Our target was the sulfatase-modifying factor enzyme-like domain-containing protein from Rhodospirillales.

Its sequence: MSDDHGWGKGQRPVINVSWEDAQGYARWVSARSGLTCRLPSEREWEAAARAGTDTAFWWGDDPRANLANCRDCGPAPIYGSLPAGSFPANPWGLVDMNGNVWEWVQDCWSANRSGPIEQDLAACPQRVIKGGSWYYYSANARWDARAKNDGRLGSYNIGIRLVCEPPAPRR

The starting nanobody, numbered sequentially along its chain: EVQLVESGGGLVQPGRSLTLSCAASGFTRKFRFKGWYRQAPGKQRELVAAISGSGTAYADSVKGRFTISRDNAKNSIYLQMNSLRPEDTALYYCAAGLTIFQISYWGQGTQVTVSS

Predicted structure:
């Protein structure tokens, strides 16, 4: 189904993943790796997508460069996600930050970007998704574009990638 | 094995400037991503500024006031913080990694306090 994966080579199609599922997966990876793995914050995700540029997409402002999978990004629509890395990485070495599938970030939805990052789902059921998808036009694939979805529901159009870091130092 | 050591924090009045330094010891060439993060009391650690290759990125709240820079000869990165505000009060951490999503090392942090 979806082949979105910031995870590595040869990954099988991702089963529909809710934000809640992503939390459980991140905990599982953390336990097995000895790292702290988590969803990125919206701010981290946006920095990664920009990769030091000041344009709408890492390659410039014209979406029609055939460098991403979105409705108007190439010569013709692609009706589905593509394998990760079907397009070149951006200057910071990240693939598919623009288009292909939406990606969950940790943040609660807030129209003014002031939503809390850590809050339980009952108090904050709507979570931020980033990056757009093959189904959406390039306006949704801009680094700063934002949407929301219910964090308890999965979608074939929404995937994840994790930040992995050393465990926090003890106090 | 790499160690990151921050310095340059302190207590300053609003509107003043500080320069934070992060000196790395050990072999850091493969860690193209370097960044500054901060954690205010009661808040999550947040990205402030990042540099990878030739590109930089900044949190909106610091854009135009803060500048990240790198000195490869000294194996160091810096954060120039101008026009400091009380909201900038936080423990500031240096980070290094392969990418922004694969962080390998954190420093111990340096406190910046901007008095109201």
């Amino acid at each position: 189904m979806s082949d979105d994966h910031g995870w590595g080579k040869g990954q099988r199609p991702v089963i529909n993943v809710s934000w809640e599922d992503a939390q459980g997966y991140a905990r599982w990876v953390s336990a097995r790796s000895g790292l702290t793995c988590r969803l990125p914050s919206e701010r981290e995700w946006e920095a990664a997508a920009r990769a030091g540029t000041d344009t709408a997409f890492w390659w410039g402002d014209d979406p029609r460069a055939n460098l991403a999978n979105c409705r108007d990004c190439g010569p013709a629509p692609i009706y589905g996600s593509l394998p990760a890395g079907s397009f070149p990485a951006n200057p910071w070495g990240l693939v598919d930050m623009n288009g292909n599938v939406w990606e969950w970030v940790q943040d609660c939805w807030s129209a003014n970007r002031s939503g809390p990052i850590e809050q339980d789902l009952a108090a904050c059921p709507q979570r931020v998704i980033k990056g757009g998808s093959w189904y959406y036009y390039s306006a949704n694939a801009r680094w700063d574009a934002r949407a929301k979805n219910d964090g308890r529901l999965g979608s074939y159009n929404i995937g994840i990638r994790l930040v992995c870091e050393p465990p926090a130092p003890r106090r | 094995e790499v160690q990151l050591v921050e310095s340059g924090g302190g207590l300053v009045q609003p509107g003043r400037s500080l320069t934070l330094s992060c000196a790395a010891s050990g072999f850091t060439r493969k860690f193209r991503f370097k960044g500054w993060y901060r954690q205010a009391p009661g808040k999550q650690r947040e990205l402030v500024a990042a540099i990878s290759g030739s590109g930089t990125a900044y949190a909106d709240s610091v854009k135009g006031r803060f500048t990240i820079s790198r000195d490869n000869a000294k194996n160091s990165i810096y954060l120039q913080m101008n026009s400091l505000r009380p909201e900038d009060t936080a423990l500031y951490y240096c980070a290094a990694g392969l990418t922004i999503f694969q962080i390998s090392y954190w420093g111990q942090g340096t406190q910046v306090t901007v008095s109201s």

Every structure and every effect on binding described here came from computational prediction, and none was measured.

We began with two replacements in the binder, F33S and I103F. F33, in CDR1, had no steady contact with the target, while I103, in CDR3, made a backbone-to-backbone hydrogen bond with the target's C164 and leaned against its E165. In the prediction, the pair appeared to impair binding severely. No reliable pose emerged, so there were no new contacts to inspect. A ring at position 103 may have disturbed the backbone pairing, or losing F33 may have unsettled the binder's own loops. The starting nanobody remained the incumbent, our best design so far.

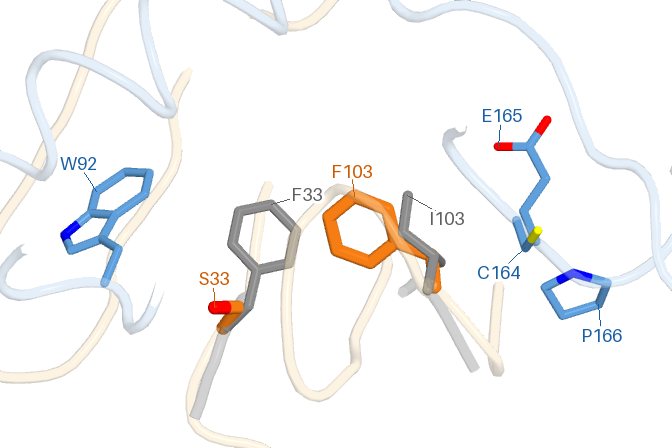
Here are I103F and F33S laid onto the earlier pose, with old side chains in gray, new ones in orange, and target residues W92, C164, E165 and P166 in blue. In every panel, a dashed line is a polar contact in that particular model; the description keeps to bonds found in a majority of the models.

Next came A50F with S104L. The binder's A50, in CDR2, rested against the target's W92, and S104, in CDR3, only grazed the target's P166. Against the target, this form was predicted to perform worse than the incumbent. F50 still met W92, and L104 brushed the target's L35 and P166, but the pose shifted and the salt bridge from binder E46 to target R43 was lost. Perhaps the larger ring could fit only by displacing the binder, though neither replacement was tested alone.

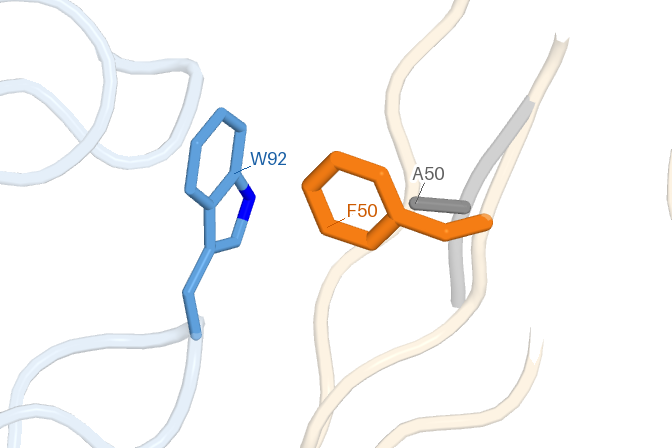
This is A50F beside the target's W92, with the old binder laid onto the new pose.

Another design paired A50F with I103L, changing both the alanine against target W92 and the isoleucine along target C164 and E165. This variant was predicted to associate far less readily than the incumbent, and it could not be placed with confidence. Since A50F had kept a pose in the previous design, suspicion fell partly on the leucine, which lacks the beta branching that suits isoleucine to an extended backbone.

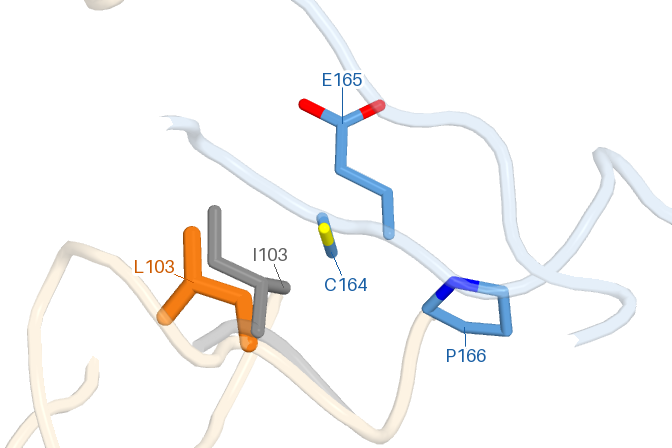
We see I103L with the target's C164, E165 and P166.

Then came S52Y, in CDR2. The serine lay against the target's W92 and hydrogen-bonded to it through the binder's backbone. For this binder, S52Y was computed to help binding. The tyrosine covered both P91 and W92 of the target and hydrogen-bonded to the backbone of W92. As the pose shifted, binder F33 and L47 also reached W92, and binder R45 formed a salt bridge with target E165, although contacts with target A47 and E118 lapsed. Fuller burial of the tryptophan plausibly contributed. S52Y was carried forward.

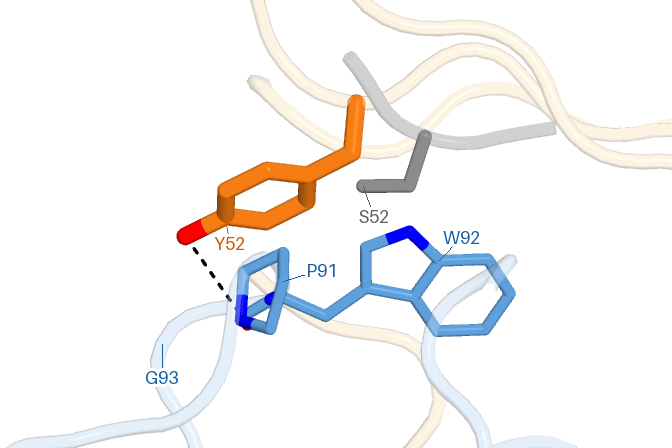
Here is S52Y with the target's P91, W92 and G93.

On that background came Y52K and A57D, both in CDR2. The tyrosine had covered the target's P91 and W92, and A57 by now also touched W92. Predicted engagement of the target intensified. D57 formed salt bridges with the target's R43 and R50 and sat against its A47, while K52 lay along W92, with hydrogen bonds involving the backbone of each. The pose moved again: binder Y37 gained a hydrogen bond to target E44, and target R43 traded its salt bridge with binder E46 for contact with binder L47. An acid between two arginines seemed a likely benefit, but the credit could not be divided. This design, carrying K52 and D57, became the incumbent.

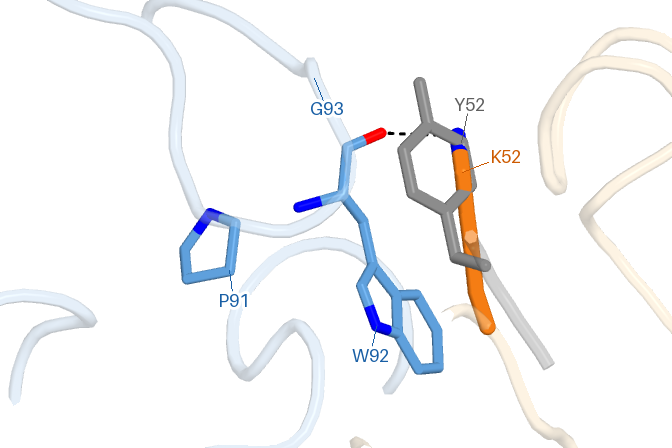
This view shows Y52K with the target's P91, W92 and G93.

Q102M changed a CDR3 glutamine that only skimmed the target's D3 and C164. It appeared to have essentially no effect on predicted binding. The methionine settled more closely against C164, but that contact apparently added little, and the glutamine stayed.

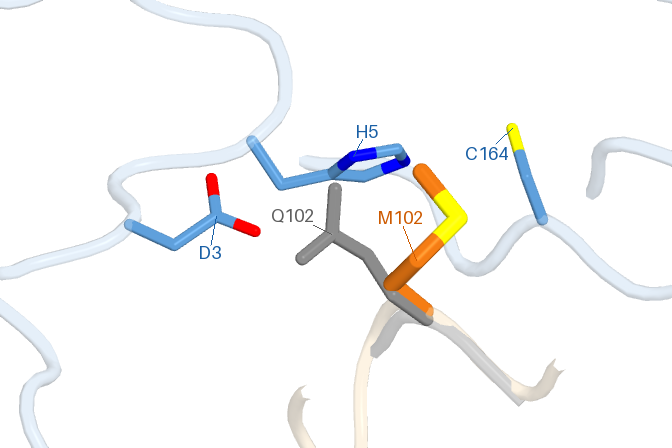
Here is Q102M near the target's D3, H5 and C164.

The next design combined K52W and D57E. The lysine had held the target's W92, and the aspartate had bridged its R43 and R50. Against the target, this form was modelled as performing far worse than the incumbent. Yet E57 kept both salt bridges and added contacts, including a hydrogen bond to the backbone of target G52. W52 still touched W92, but without the lysine's hydrogen bonds, and binder L47 lost its backbone hydrogen bond to R43. Those losses may have mattered, although the contacts did not fully explain so large a drop.

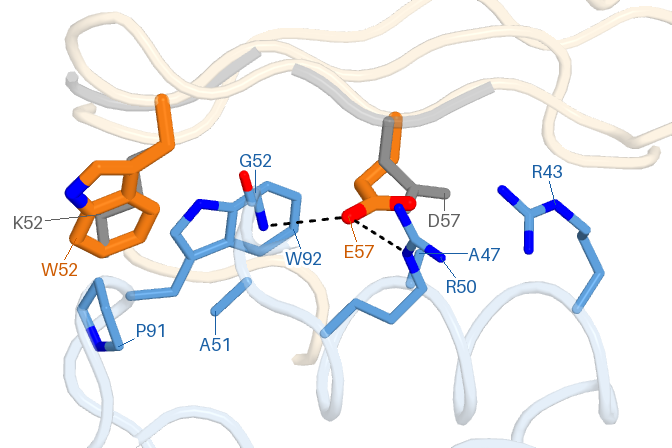
We see D57E and K52W among target residues including R43, A47, R50, G52 and W92.

G53R replaced a CDR2 glycine that had no lasting contact with the target. The variant was predicted to associate much less readily than the incumbent, and it yielded no trustworthy pose. Glycine permits backbone angles that other residues resist, so arginine may have distorted the turn beside the binder's K52, or simply lacked room.

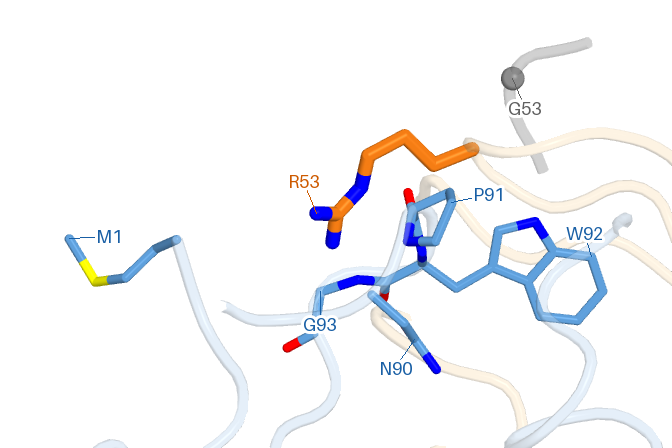
Here G53R is laid onto the earlier pose, near the target's N90, P91, W92 and G93.

Then A50Y was tried with T99K. The alanine sat against the target's W92, and the threonine, in CDR3, against its D3. For this binder, the pair was predicted to hinder binding greatly. No dependable complex formed, so nothing showed whether the lysine could pair with D3. Every design with a ring at binder position 50 had now lost ground, which suggested limited space there, though each carried a second replacement.

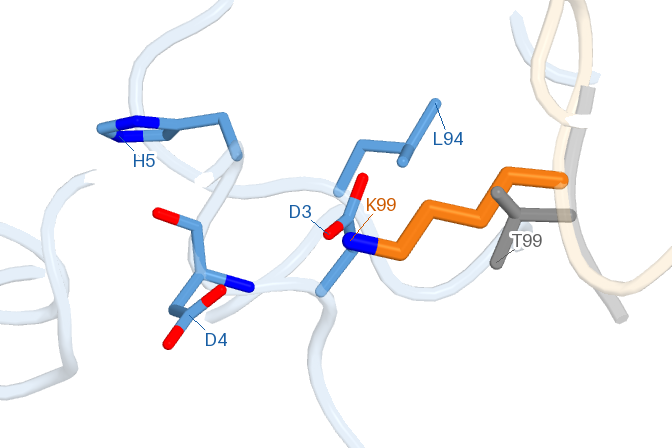
This is T99K laid onto the earlier pose, with the target's D3, D4, H5 and L94.

F101L altered the CDR3 phenylalanine that nestled among the target's P40, A48, L94, M97, R161 and V163 while pairing its backbone with that of C164. Computed engagement of the target waned sharply, and the binder no longer found a convincing position. Here a single replacement was responsible. Leucine is hydrophobic too, so this largely nonpolar pocket probably needed the size and flat shape of the ring.

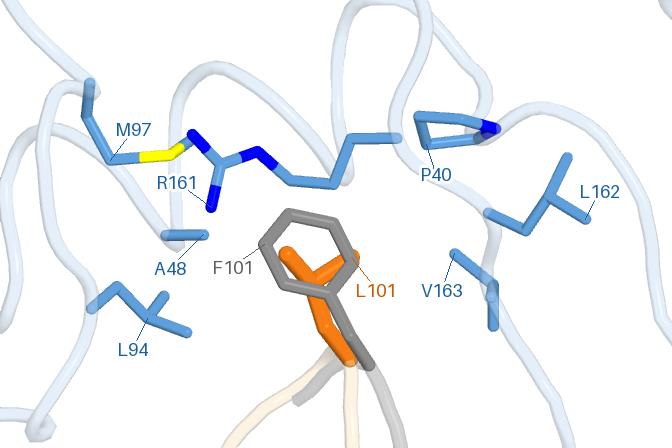
Here is F101L among target residues including P40, A48, L94, M97, R161 and V163.

I51V and I100T came together. In CDR2, I51 scarcely reached the target's W92, while in CDR3, I100 pressed against E44 and A48 on a target helix. The pair appeared to impair predicted binding severely, leaving the pose uncertain. Threonine would offer that helix a smaller, more polar surface, which was one plausible cause, but an effect of valine on the binder's own packing could not be excluded.

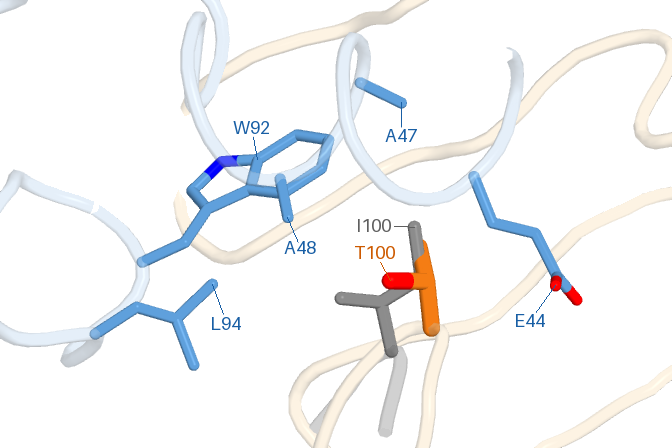
We see I100T laid onto the earlier pose, with the target's E44, A47, A48, W92 and L94.

R29S removed a CDR1 arginine that had no steady partner on the target. Against the target, this form was predicted to perform on a par with the incumbent. The serine found no partner either, presumably because the position lay outside the interface, and it was not kept.

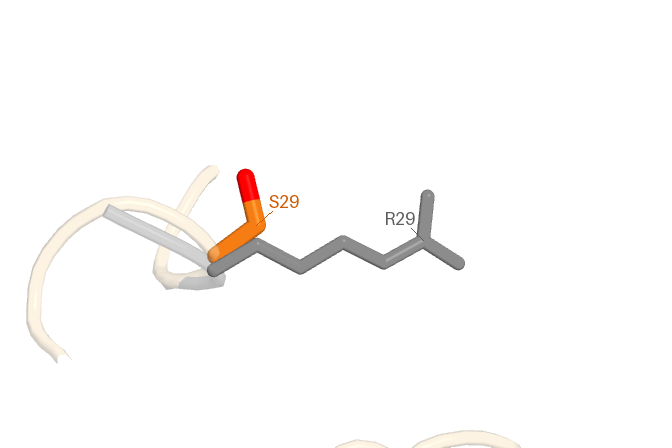
This is R29S, with no target residue close enough to be drawn.

I100L and F101T changed neighbours in CDR3, the isoleucine on the target's E44 and A48 and the phenylalanine in the adjoining pocket. The variant was expected, from the modelling, to associate far less readily than the incumbent, and its placement was unresolved. Since even leucine had failed to stand in for F101, the smaller threonine could have been enough to explain this, leaving the effect of I100L unknown.

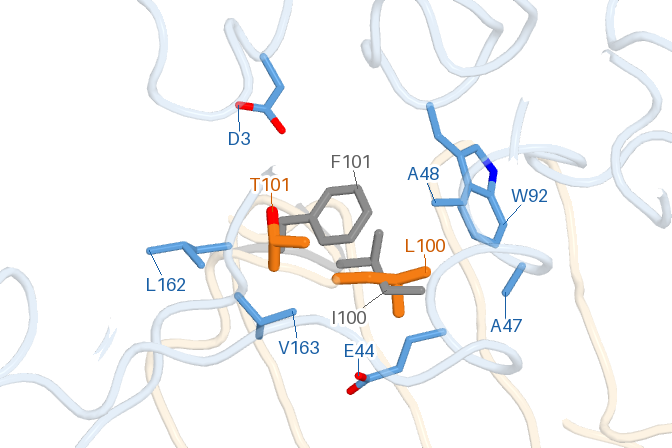
Here F101T and I100L are laid onto the earlier pose, with target residues including E44, A48, W92 and V163.

R32A shortened another CDR1 arginine with no persistent target contact. For this binder, the replacement was computed to be roughly binding-neutral. The alanine also stayed clear of the target, suggesting that this charge contributed little to recognition. The incumbent stood.

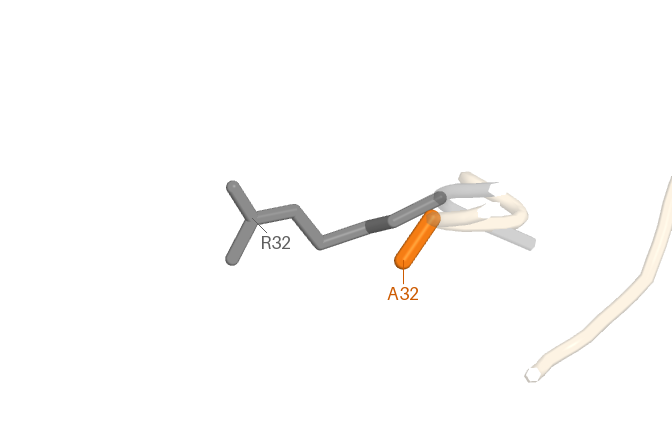
This is R32A, with no target residue near enough to appear.

A59I was then paired with S104R. A59, in CDR2, lay against the target's R43, and S104 lightly touched its P166. Predicted engagement of the target persisted about unchanged. I59 still met R43, and R104 only brushed the target's L35, C164 and P166. The binder gained contacts with target P166 and P169, while its Y37 lost the hydrogen bond to target E44 and its L47 let go of R43. Gains and losses may have cancelled, and neither replacement was adopted.

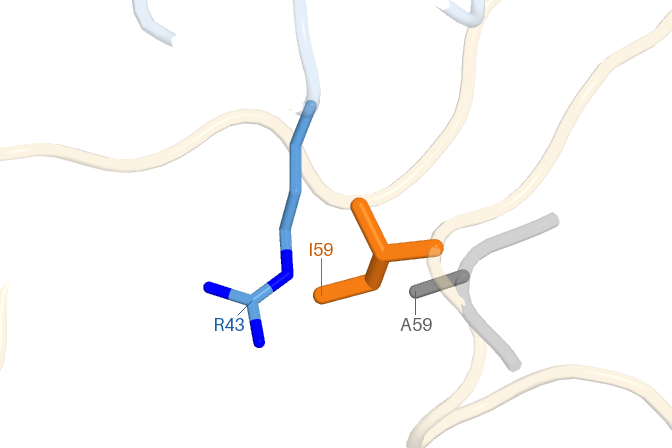
Here is A59I beside the target's R43.

D57E was also tried with I103K. The aspartate had bridged the target's R43 and R50, and the isoleucine had run alongside its C164 and E165. In the prediction, the pair appeared to impair binding heavily, and no credible pose remained. Lysine might have seemed a natural partner for E165, but it may have supported the backbone pairing poorly. D57E had also featured in another large loss, so either replacement could have been responsible.

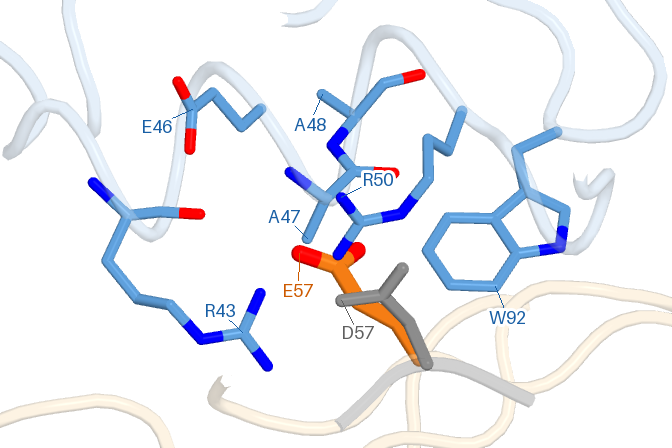
We see D57E laid onto the earlier pose, with target residues including R43, A47, R50 and W92.

The best design overall therefore differed from the start by just S52K and A57D. It was predicted to bind far better than the starting nanobody, with a confidently modelled interface.

Its sequence: EVQLVESGGGLVQPGRSLTLSCAASGFTRKFRFKGWYRQAPGKQRELVAAIKGSGTDYADSVKGRFTISRDNAKNSIYLQMNSLRPEDTALYYCAAGLTIFQISYWGQGTQVTVSS

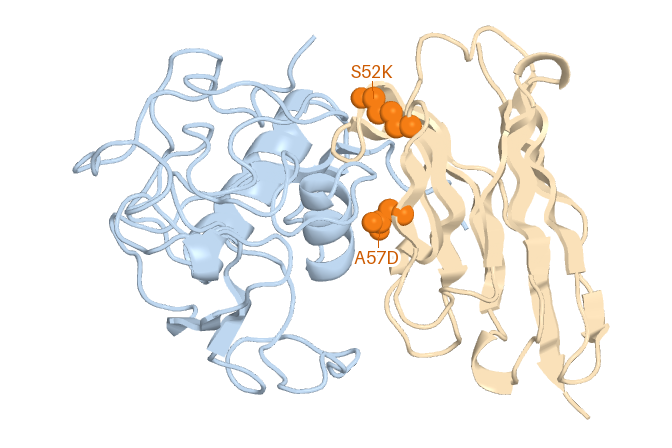
Here is the whole final complex, with the target in pale blue, the binder in pale orange, and the S52K and A57D side chains as orange spheres.

So what did this target want from a binder? In CDR3, the predictions favored phenylalanine at 101, filling the pocket around the target's L94, M97 and V163. They favored keeping isoleucine at 100, against the target's helix, and at 103, where the backbone joined that of F101 in pairing with target C164, although both isoleucines were only ever changed alongside something else.

In CDR2, they favored a small alanine at 50 against target W92, glycine at 53, and the combination of lysine at 52, hydrogen-bonded to W92, with aspartate at 57, between target R43 and R50. The binder's framework supported these loops, with Y37 and L47 at the target's helix and R45 and W106 at its E165.

The predictions argued against shrinking the binder's F101 or putting arginine at 53 and, less conclusively, against rings at 50, replacements at 100 or 103, and tryptophan at 52 with glutamate at 57. The changes tried at binder positions 29, 32 and 102, and at 59 together with 104, left predicted binding about where it was.